# Fitting a helical minibinder to the loops of a YbhB/YbcL protein

How can helices grip a surface built mostly from loops, where charged side chains lie among prolines, glycines and aromatic rings? Charges need partners or water, while nonpolar surfaces favor burial. This is the problem posed by our target, a YbhB/YbcL family Raf kinase inhibitor-like protein from Hyphomicrobiales.

Target sequence: MTFSLKSSAFGDGGRIPAKYTPDEDDLSPPLEWSDPPVGTKSFALVVEDPDAPSGTFHHWGLYNIMGERTLLPEGIGHGAKTNAKTNAKTSAKTKTERLGKGINDFGEPRYHGPAPPKGHGTHHYHFKLAALDVESLSRAPEMSVADIWKSAEKHMLGQAELIGIYSR

Starting binder, 81 residues: GKTIEELEKDIREYFKMIIYYKRKIEEYKEKIKKYIEEGLSPLNLIRILRSIKAIKAYILDYEFSVEMLEKTVKELIKKLQ

The predicted pose of the binder on its target:
Amino acid sequence: MTFSLKSSAFGDGGRIPAKYTPDEDDLSPPLEWSDPPVGTKSFALVVEDPDAPSGTFHHWGLYNIMGERTLLPEGIGHGAKTNAKTNAKTSAKTKTERLGKGINDFGEPRYHGPAPPKGHGTHHYHFKLAALDVESLSRAPEMSVADIWKSAEKHMLGQAELIGIYSR
Amino acid sequence: GKTIEELEKDIREYFKMIIYYKRKIEEYKEKIKKYIEEGLSPLNLIRILRSIKAIKAYILDYEFSVEMLEKTVKELIKKLQ
């Protein structure tokens, strides 16, 4: 079976609804995954746009996602001021989860949706999920999204990717 | 091709985006000023670098929008002839 990532809001290669962009509510989209590699103890997620005129632009980063999770609900990345604890809907016995939040390239510890310049054409937003063989990555104050991925690569058992598109 | 009405709409939208990107650049410039005033701690140096990255990105978006505004205006002039 193949480790896969999907969203109920858009298909792979499909358009990200405006609800998940600053054109509307800018909520993080719902994500769900299946068939992580055997031995997965945690996940890290990054969202990046390699099509930005300035080069790869980082929109979201999460780490220390508990290995028992199979989903992230819509909007989990929107409220930067919620406590570090989150509900793990797919686990009744999991220790209290303390999600690590990366600082996106807008300077905020949250999801920031697609905002391509009008007329620049279709941008591809890569949602990359790493399955890790450790329960946690080392925390540092204000880790960048790129730092999260770099740290995750040292412990990666596999990765899954979902691509959404958006244009203005 | 686009209609005159569509071109007129695009012109207004590109101009609105130019104003928006300029405002964003100023916002991040003010963040840098604030971090400098607070002191150049290692954390504030990182925050300054992040703000610089955002400014560089918005400058490119601004420049692209100016180019698109110019292109759209030229196209409308051609259609009015």

All structures and binding outcomes here are computed predictions, with nothing measured.

On the binder's first helix, D10, E13 and Y14 meet target K118, and Y28 meets target F106. The second helix runs from target E142, past D105 and F57, to the loop spanning P117 to H120. Each trial alters the best design so far, called the reference.

## Trial 1

Q: Do L60I and F64E raise, lower or preserve predicted binding?

A: They lower it sharply. In the reference, binder L60 rests against target P53 and S54, while binder F64 covers target P117, G119 and H120. The variant cannot be placed reliably. Putting a carboxylate where a ring lay is plausibly costly, although the branching of isoleucine may also matter.

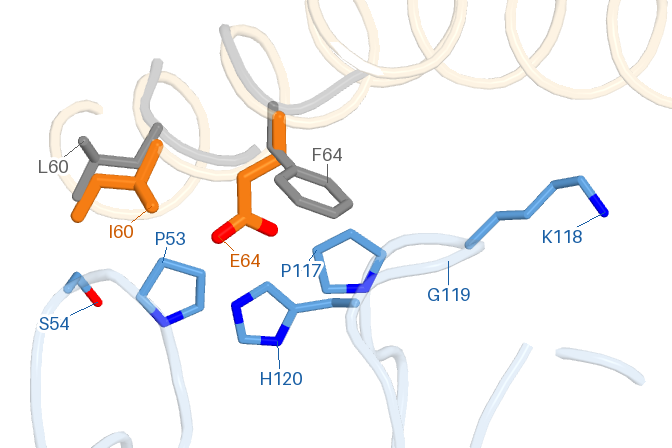
L60I and F64E overlaid on the reference pose, with old side chains gray, new ones orange, and target residues, including P53, P117 and H120, blue. Here and below, any dashes link polar atoms that lie close in one sampled model; the description keeps to bonds found in a majority of the models.

## Trial 2

Q: Do D10E, Y14F and L60A improve binding?

A: No, predicted binding is much worse. Binder D10 forms a salt bridge with target K118, and binder Y14 lies against the same lysine. The substitutions lengthen the acid, remove the tyrosine hydroxyl and shorten the side chain facing target P53. With no dependable pose, we cannot assign the loss to any one.

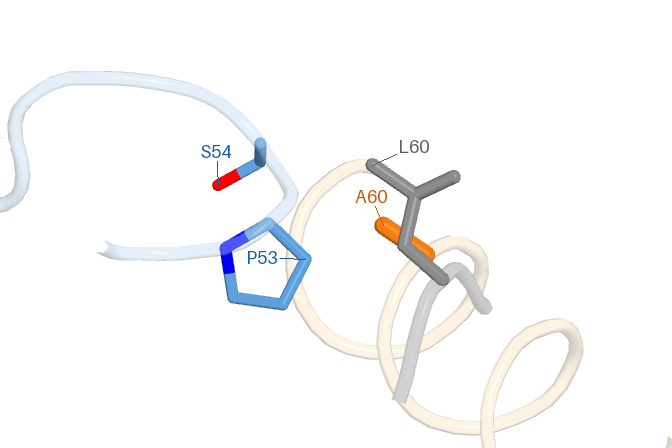
L60A beside target P53 and S54.

## Trial 3

Q: Does combining D10W with E13Y raise binding?

A: It doesn't; computed binding falls steeply. Both binder acids pair with target K118 in the reference, and the variant has no trustworthy pose. Aromatic rings can lie against lysine but cannot form salt bridges, which suggests that negative charge is useful here.

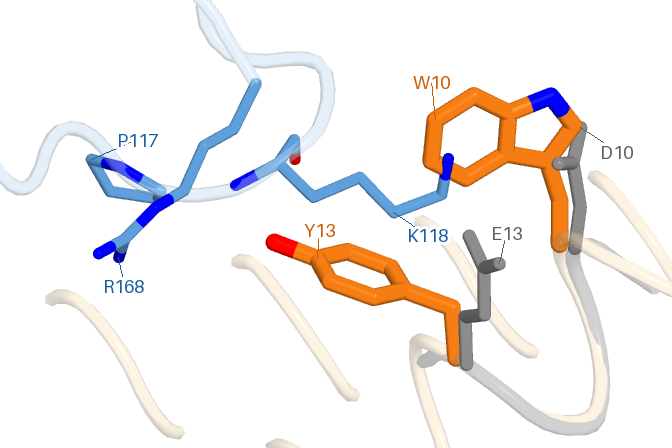
D10W and E13Y overlaid on the reference pose, near target P117, K118 and R168.

## Trial 4

Q: If D61N goes into the binder, is the complex more or less stable?

A: More stable, by prediction, and D61N is carried forward. This second-helix position touches target P117 before and after, so the contacts alone do not explain the gain. Proline offers no charge partner, and a neutral amide may be easier to shield from water than a carboxylate.

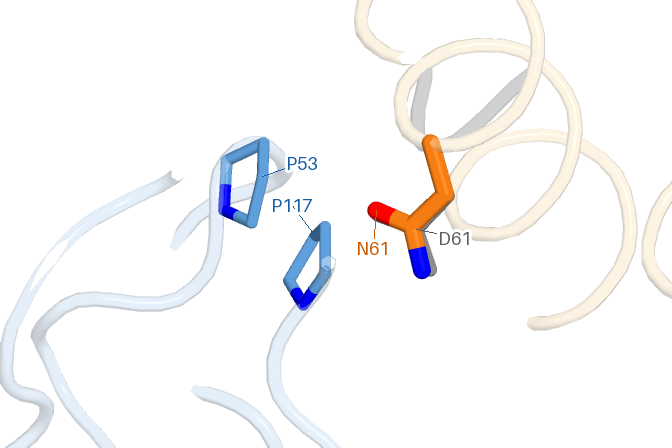
D61N beside target P53 and P117.

## Trial 5

Q: Should we expect the variant with L7I and A57L to keep, gain or lose binding?

A: It is predicted to gain, and both substitutions enter the reference. Binder A57 touches only target F57, whereas leucine also reaches target P53. Binder Y58 additionally settles against target F106. Position 7 makes no lasting target contact in either form, so fuller nonpolar packing around position 57 is the likelier explanation, though neither substitution is tested alone.

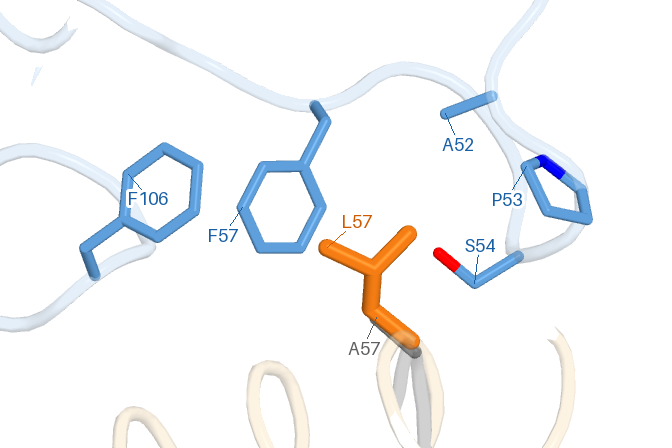
A57L among target P53, F57 and F106.

## Trial 6

Q: Do M17E and L43I raise, lower or preserve modelled binding?

A: They lower it greatly. Binder M17, on the first helix, has no persistent target contact, and the glutamate only grazes target K118 and R168. Binder residue 43 lies against target E142 as either leucine or isoleucine. These small differences leave the large loss unexplained.

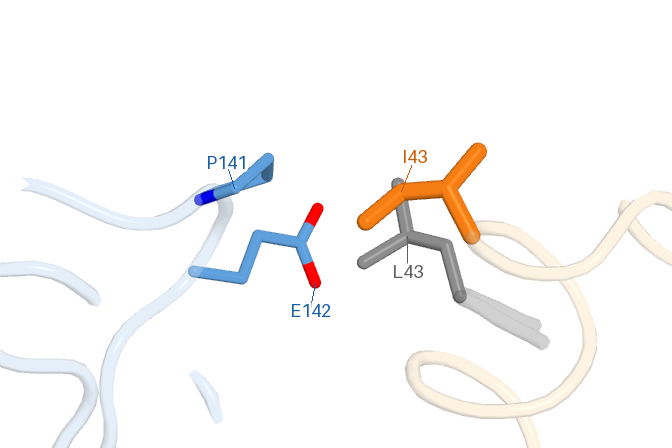
L43I beside target P141 and E142.

## Trial 7

Q: Do R50L, K53L and A54D improve binding?

A: No, they make predicted binding far worse, with no reliable pose. Binder R50 forms a salt bridge with target E142 and hydrogen bonds to its backbone. Binder K53 pairs with target D105 and bonds to the backbone of target T56. Leucine side chains can do none of this. A54D also puts an acid near target D105, possibly adding repulsion.

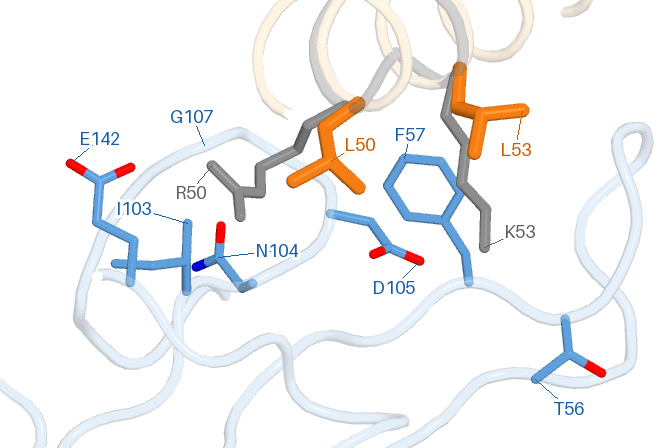
R50L and K53L overlaid on the reference pose, near target T56, D105 and E142.

## Trial 8

Q: Does pairing D10L with F64Y raise binding?

A: It doesn't; predicted binding drops heavily. D10L removes an acid that pairs with target K118, and F64Y adds a hydroxyl to the ring lying on target G119 and H120. Either the lost charge or a poorly accommodated hydroxyl could be responsible, but the variant's placement is too uncertain to tell.

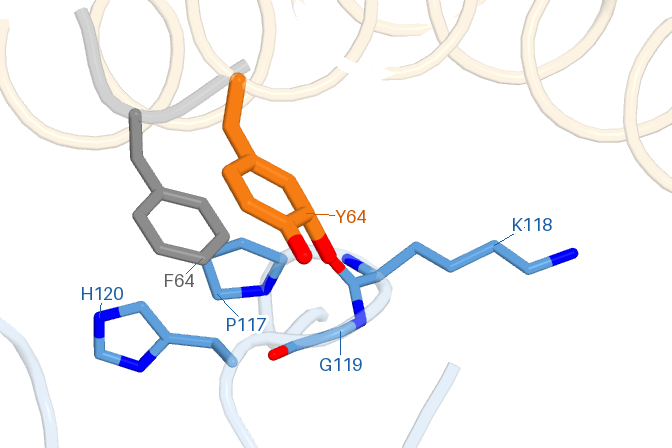
F64Y beside target P117, G119 and H120.

## Trial 9

Q: With G1M, L57A and L60A in the binder, is the complex more or less stable?

A: Much less stable in the prediction, with no convincing pose. Binder G1 makes no regular target contact, but L57 covers target P53 and F57, and L60 covers target P53 and S54. Trimming both leucines, a helical turn apart, may leave this patch too thinly packed. That does not establish that each is needed individually.

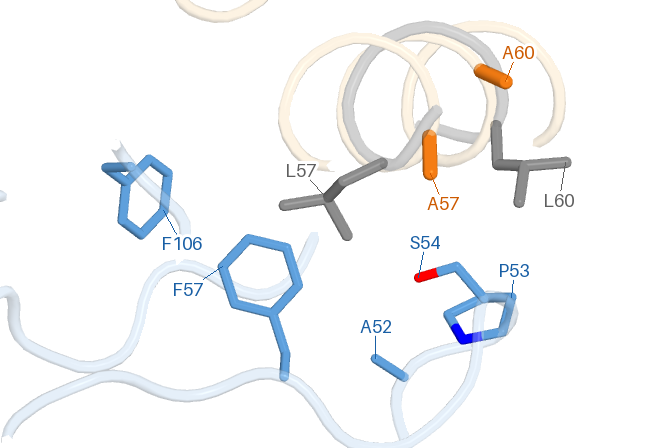
L57A and L60A facing target P53, S54 and F57.

## Trial 10

Q: Is the variant with M17E and A54I expected to keep, gain or lose binding?

A: It is expected to lose a great deal. In the reference, binder M17 has no steady partner on the target, and binder A54 just brushes target F57 and D105. A bulky, branched isoleucine might crowd that spot, but there is no credible pose to confirm this or to separate it from M17E.

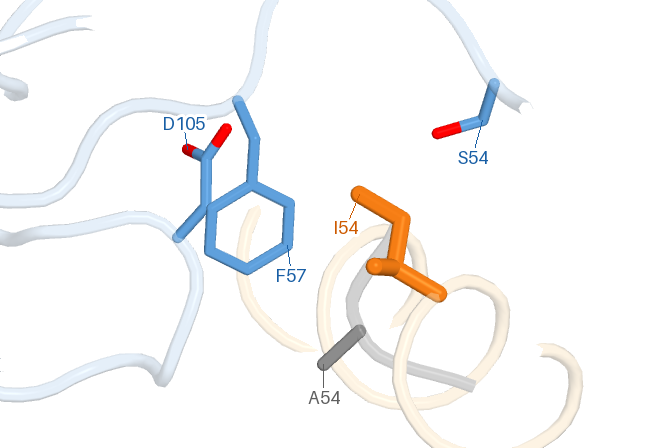
A54I near target S54, F57 and D105.

## Trial 11

Q: Do M17E, P42E and L60A raise, lower or preserve predicted binding?

A: They raise it, and all three join the reference. Unlike the methionine, binder E17 lies against target P117 and K118 and hydrogen bonds to the K118 backbone. Binder A60 retains the leucine's contacts with target P53 and S54. Binder F64 regains target P117, while binder L57 loses target P53. Position 42 has no lasting target contact either way, though replacing proline could alter the start of the second helix.

M17E and L60A each appear in earlier losing combinations, so their effects seem to depend on their company. Perhaps the smaller residue 60 lets the binder settle so that E17 reaches the loop.

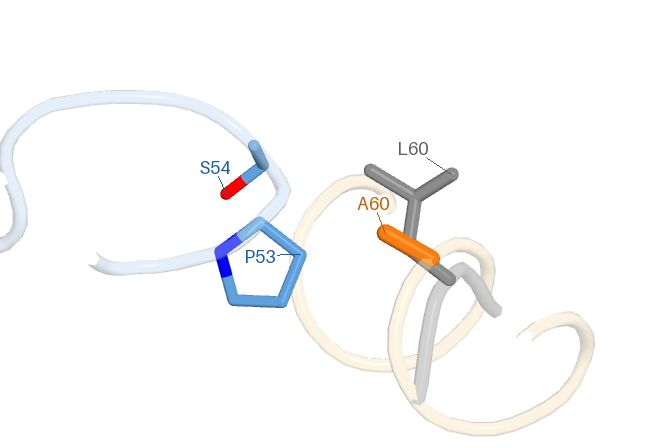
L60A against target P53 and S54.

## Trial 12

Q: Do L57I and Y58L improve binding?

A: No, computed binding is far weaker, and the pose is uncertain. Binder L57 now touches target F57 and F106, and binder Y58 also meets F106. Both replacements are hydrophobic, so shape probably matters: isoleucine branches closer to the backbone, and leucine lacks tyrosine's flat ring.

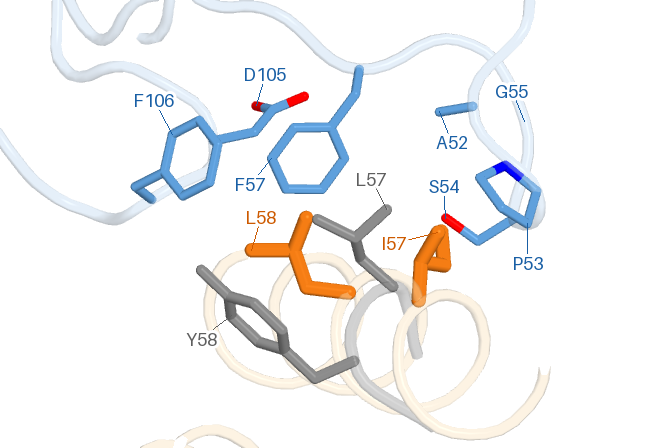
L57I and Y58L overlaid on the reference pose, near target P53, F57 and F106.

## Trial 13

Q: Does the combination of E5K, L43I and L57A raise binding?

A: It doesn't; modelled binding falls a long way, leaving no dependable pose. Shortening binder L57 plausibly uncovers target F57 and F106. However, L43I also reshapes a contact with target E142, and E5K reverses a charge at a position without steady target contact, so the cause may be shared.

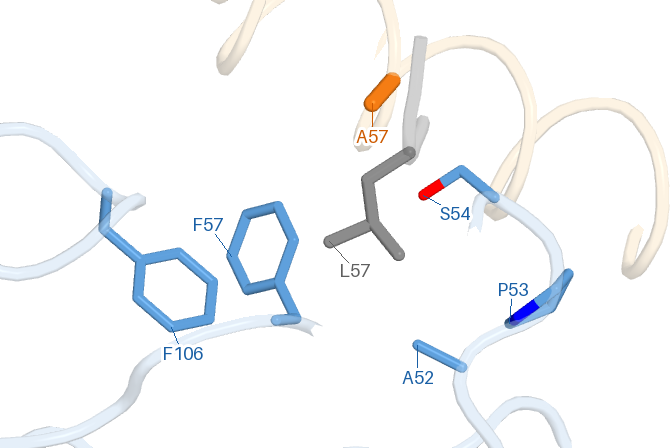
L57A overlaid on the reference pose, facing target P53, F57 and F106.

## Trial 14

Q: If R50F, N61Q and F64L go in together, is the complex more or less stable?

A: It is predicted to be far less stable. R50F removes the group that bonds to target E142, N61Q lengthens the amide beside target P117, and F64L takes the ring away from target P117, G119 and H120. The variant cannot be positioned with confidence, and any of the three could contribute.

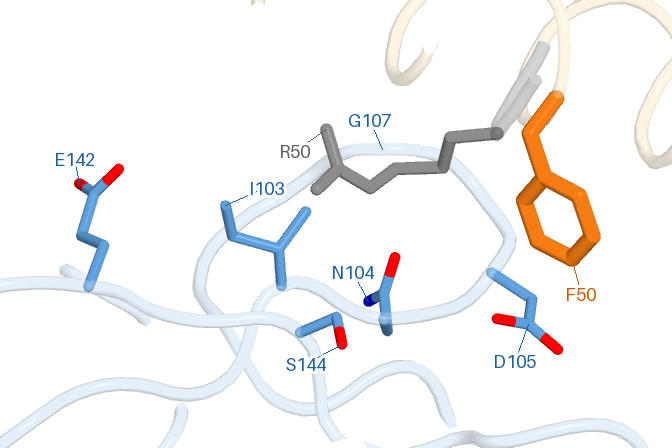
R50F near target I103, G107 and E142.

## Trial 15

Q: Would you expect the F64S variant to keep, gain or lose binding?

A: It is predicted to lose heavily, and the reference stands. Binder F64 spans target P117, G119 and H120, whereas the serine variant has no reliable pose. This substitution comes alone, so the loss belongs to position 64. A small polar side chain presumably cannot replace the ring's broad packing surface.

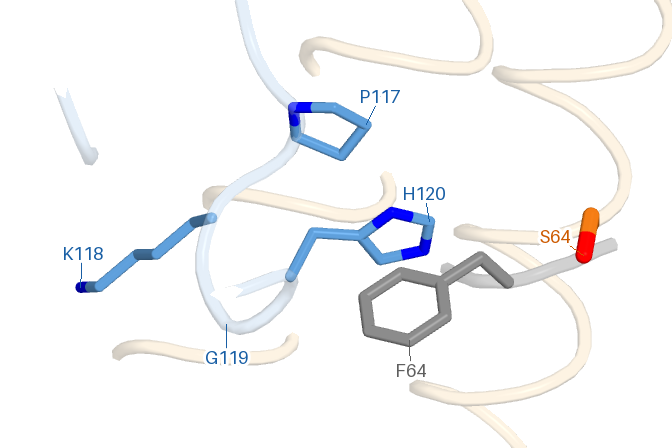
F64S beside target P117, G119 and H120.

## What the target asks of a binder

The best design carries L7I, M17E, P42E, A57L, L60A and D61N, and its predicted binding is far better than that of the start.

Final sequence: GKTIEEIEKDIREYFKEIIYYKRKIEEYKEKIKKYIEEGLSELNLIRILRSIKAIKLYIANYEFSVEMLEKTVKELIKKLQ

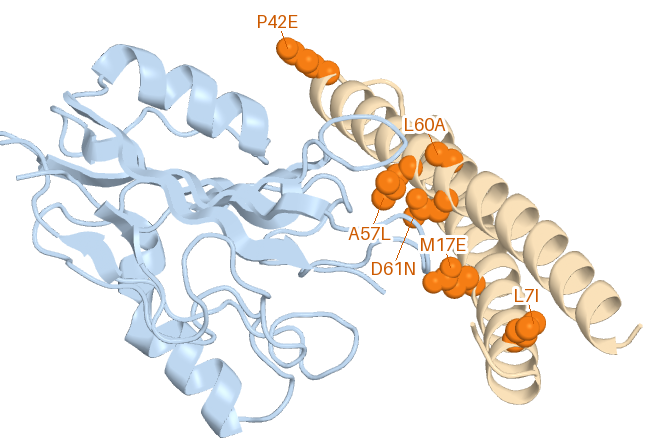
The final complex, with the target pale blue, the binder pale orange and side chains that differ from the start as orange spheres.

The predictions favor nonpolar packing flanked by complementary charges. Binder acids at 10 and 13 pair with target K118, with Y14 alongside and E17 reaching that lysine's backbone. Binder R47 and R50 pair with target E142, which binder L43 also touches, and binder K53 pairs with target D105.

For packing, they favor leucine at binder position 57 against target F57 and F106, and tyrosines at 28 and 58 against target F106. Beside target P117, they favor neutral asparagine at 61 and phenylalanine at 64, the only preferences isolated by single substitutions. Alanine suffices at 60 in the company of binder E17 and E42.

The predictions argue against a small polar residue at 64. More tentatively, since those substitutions come in groups, they disfavor replacing the salt-bridging residues with hydrophobic ones, shrinking 57, enlarging 54 or putting isoleucine at 43.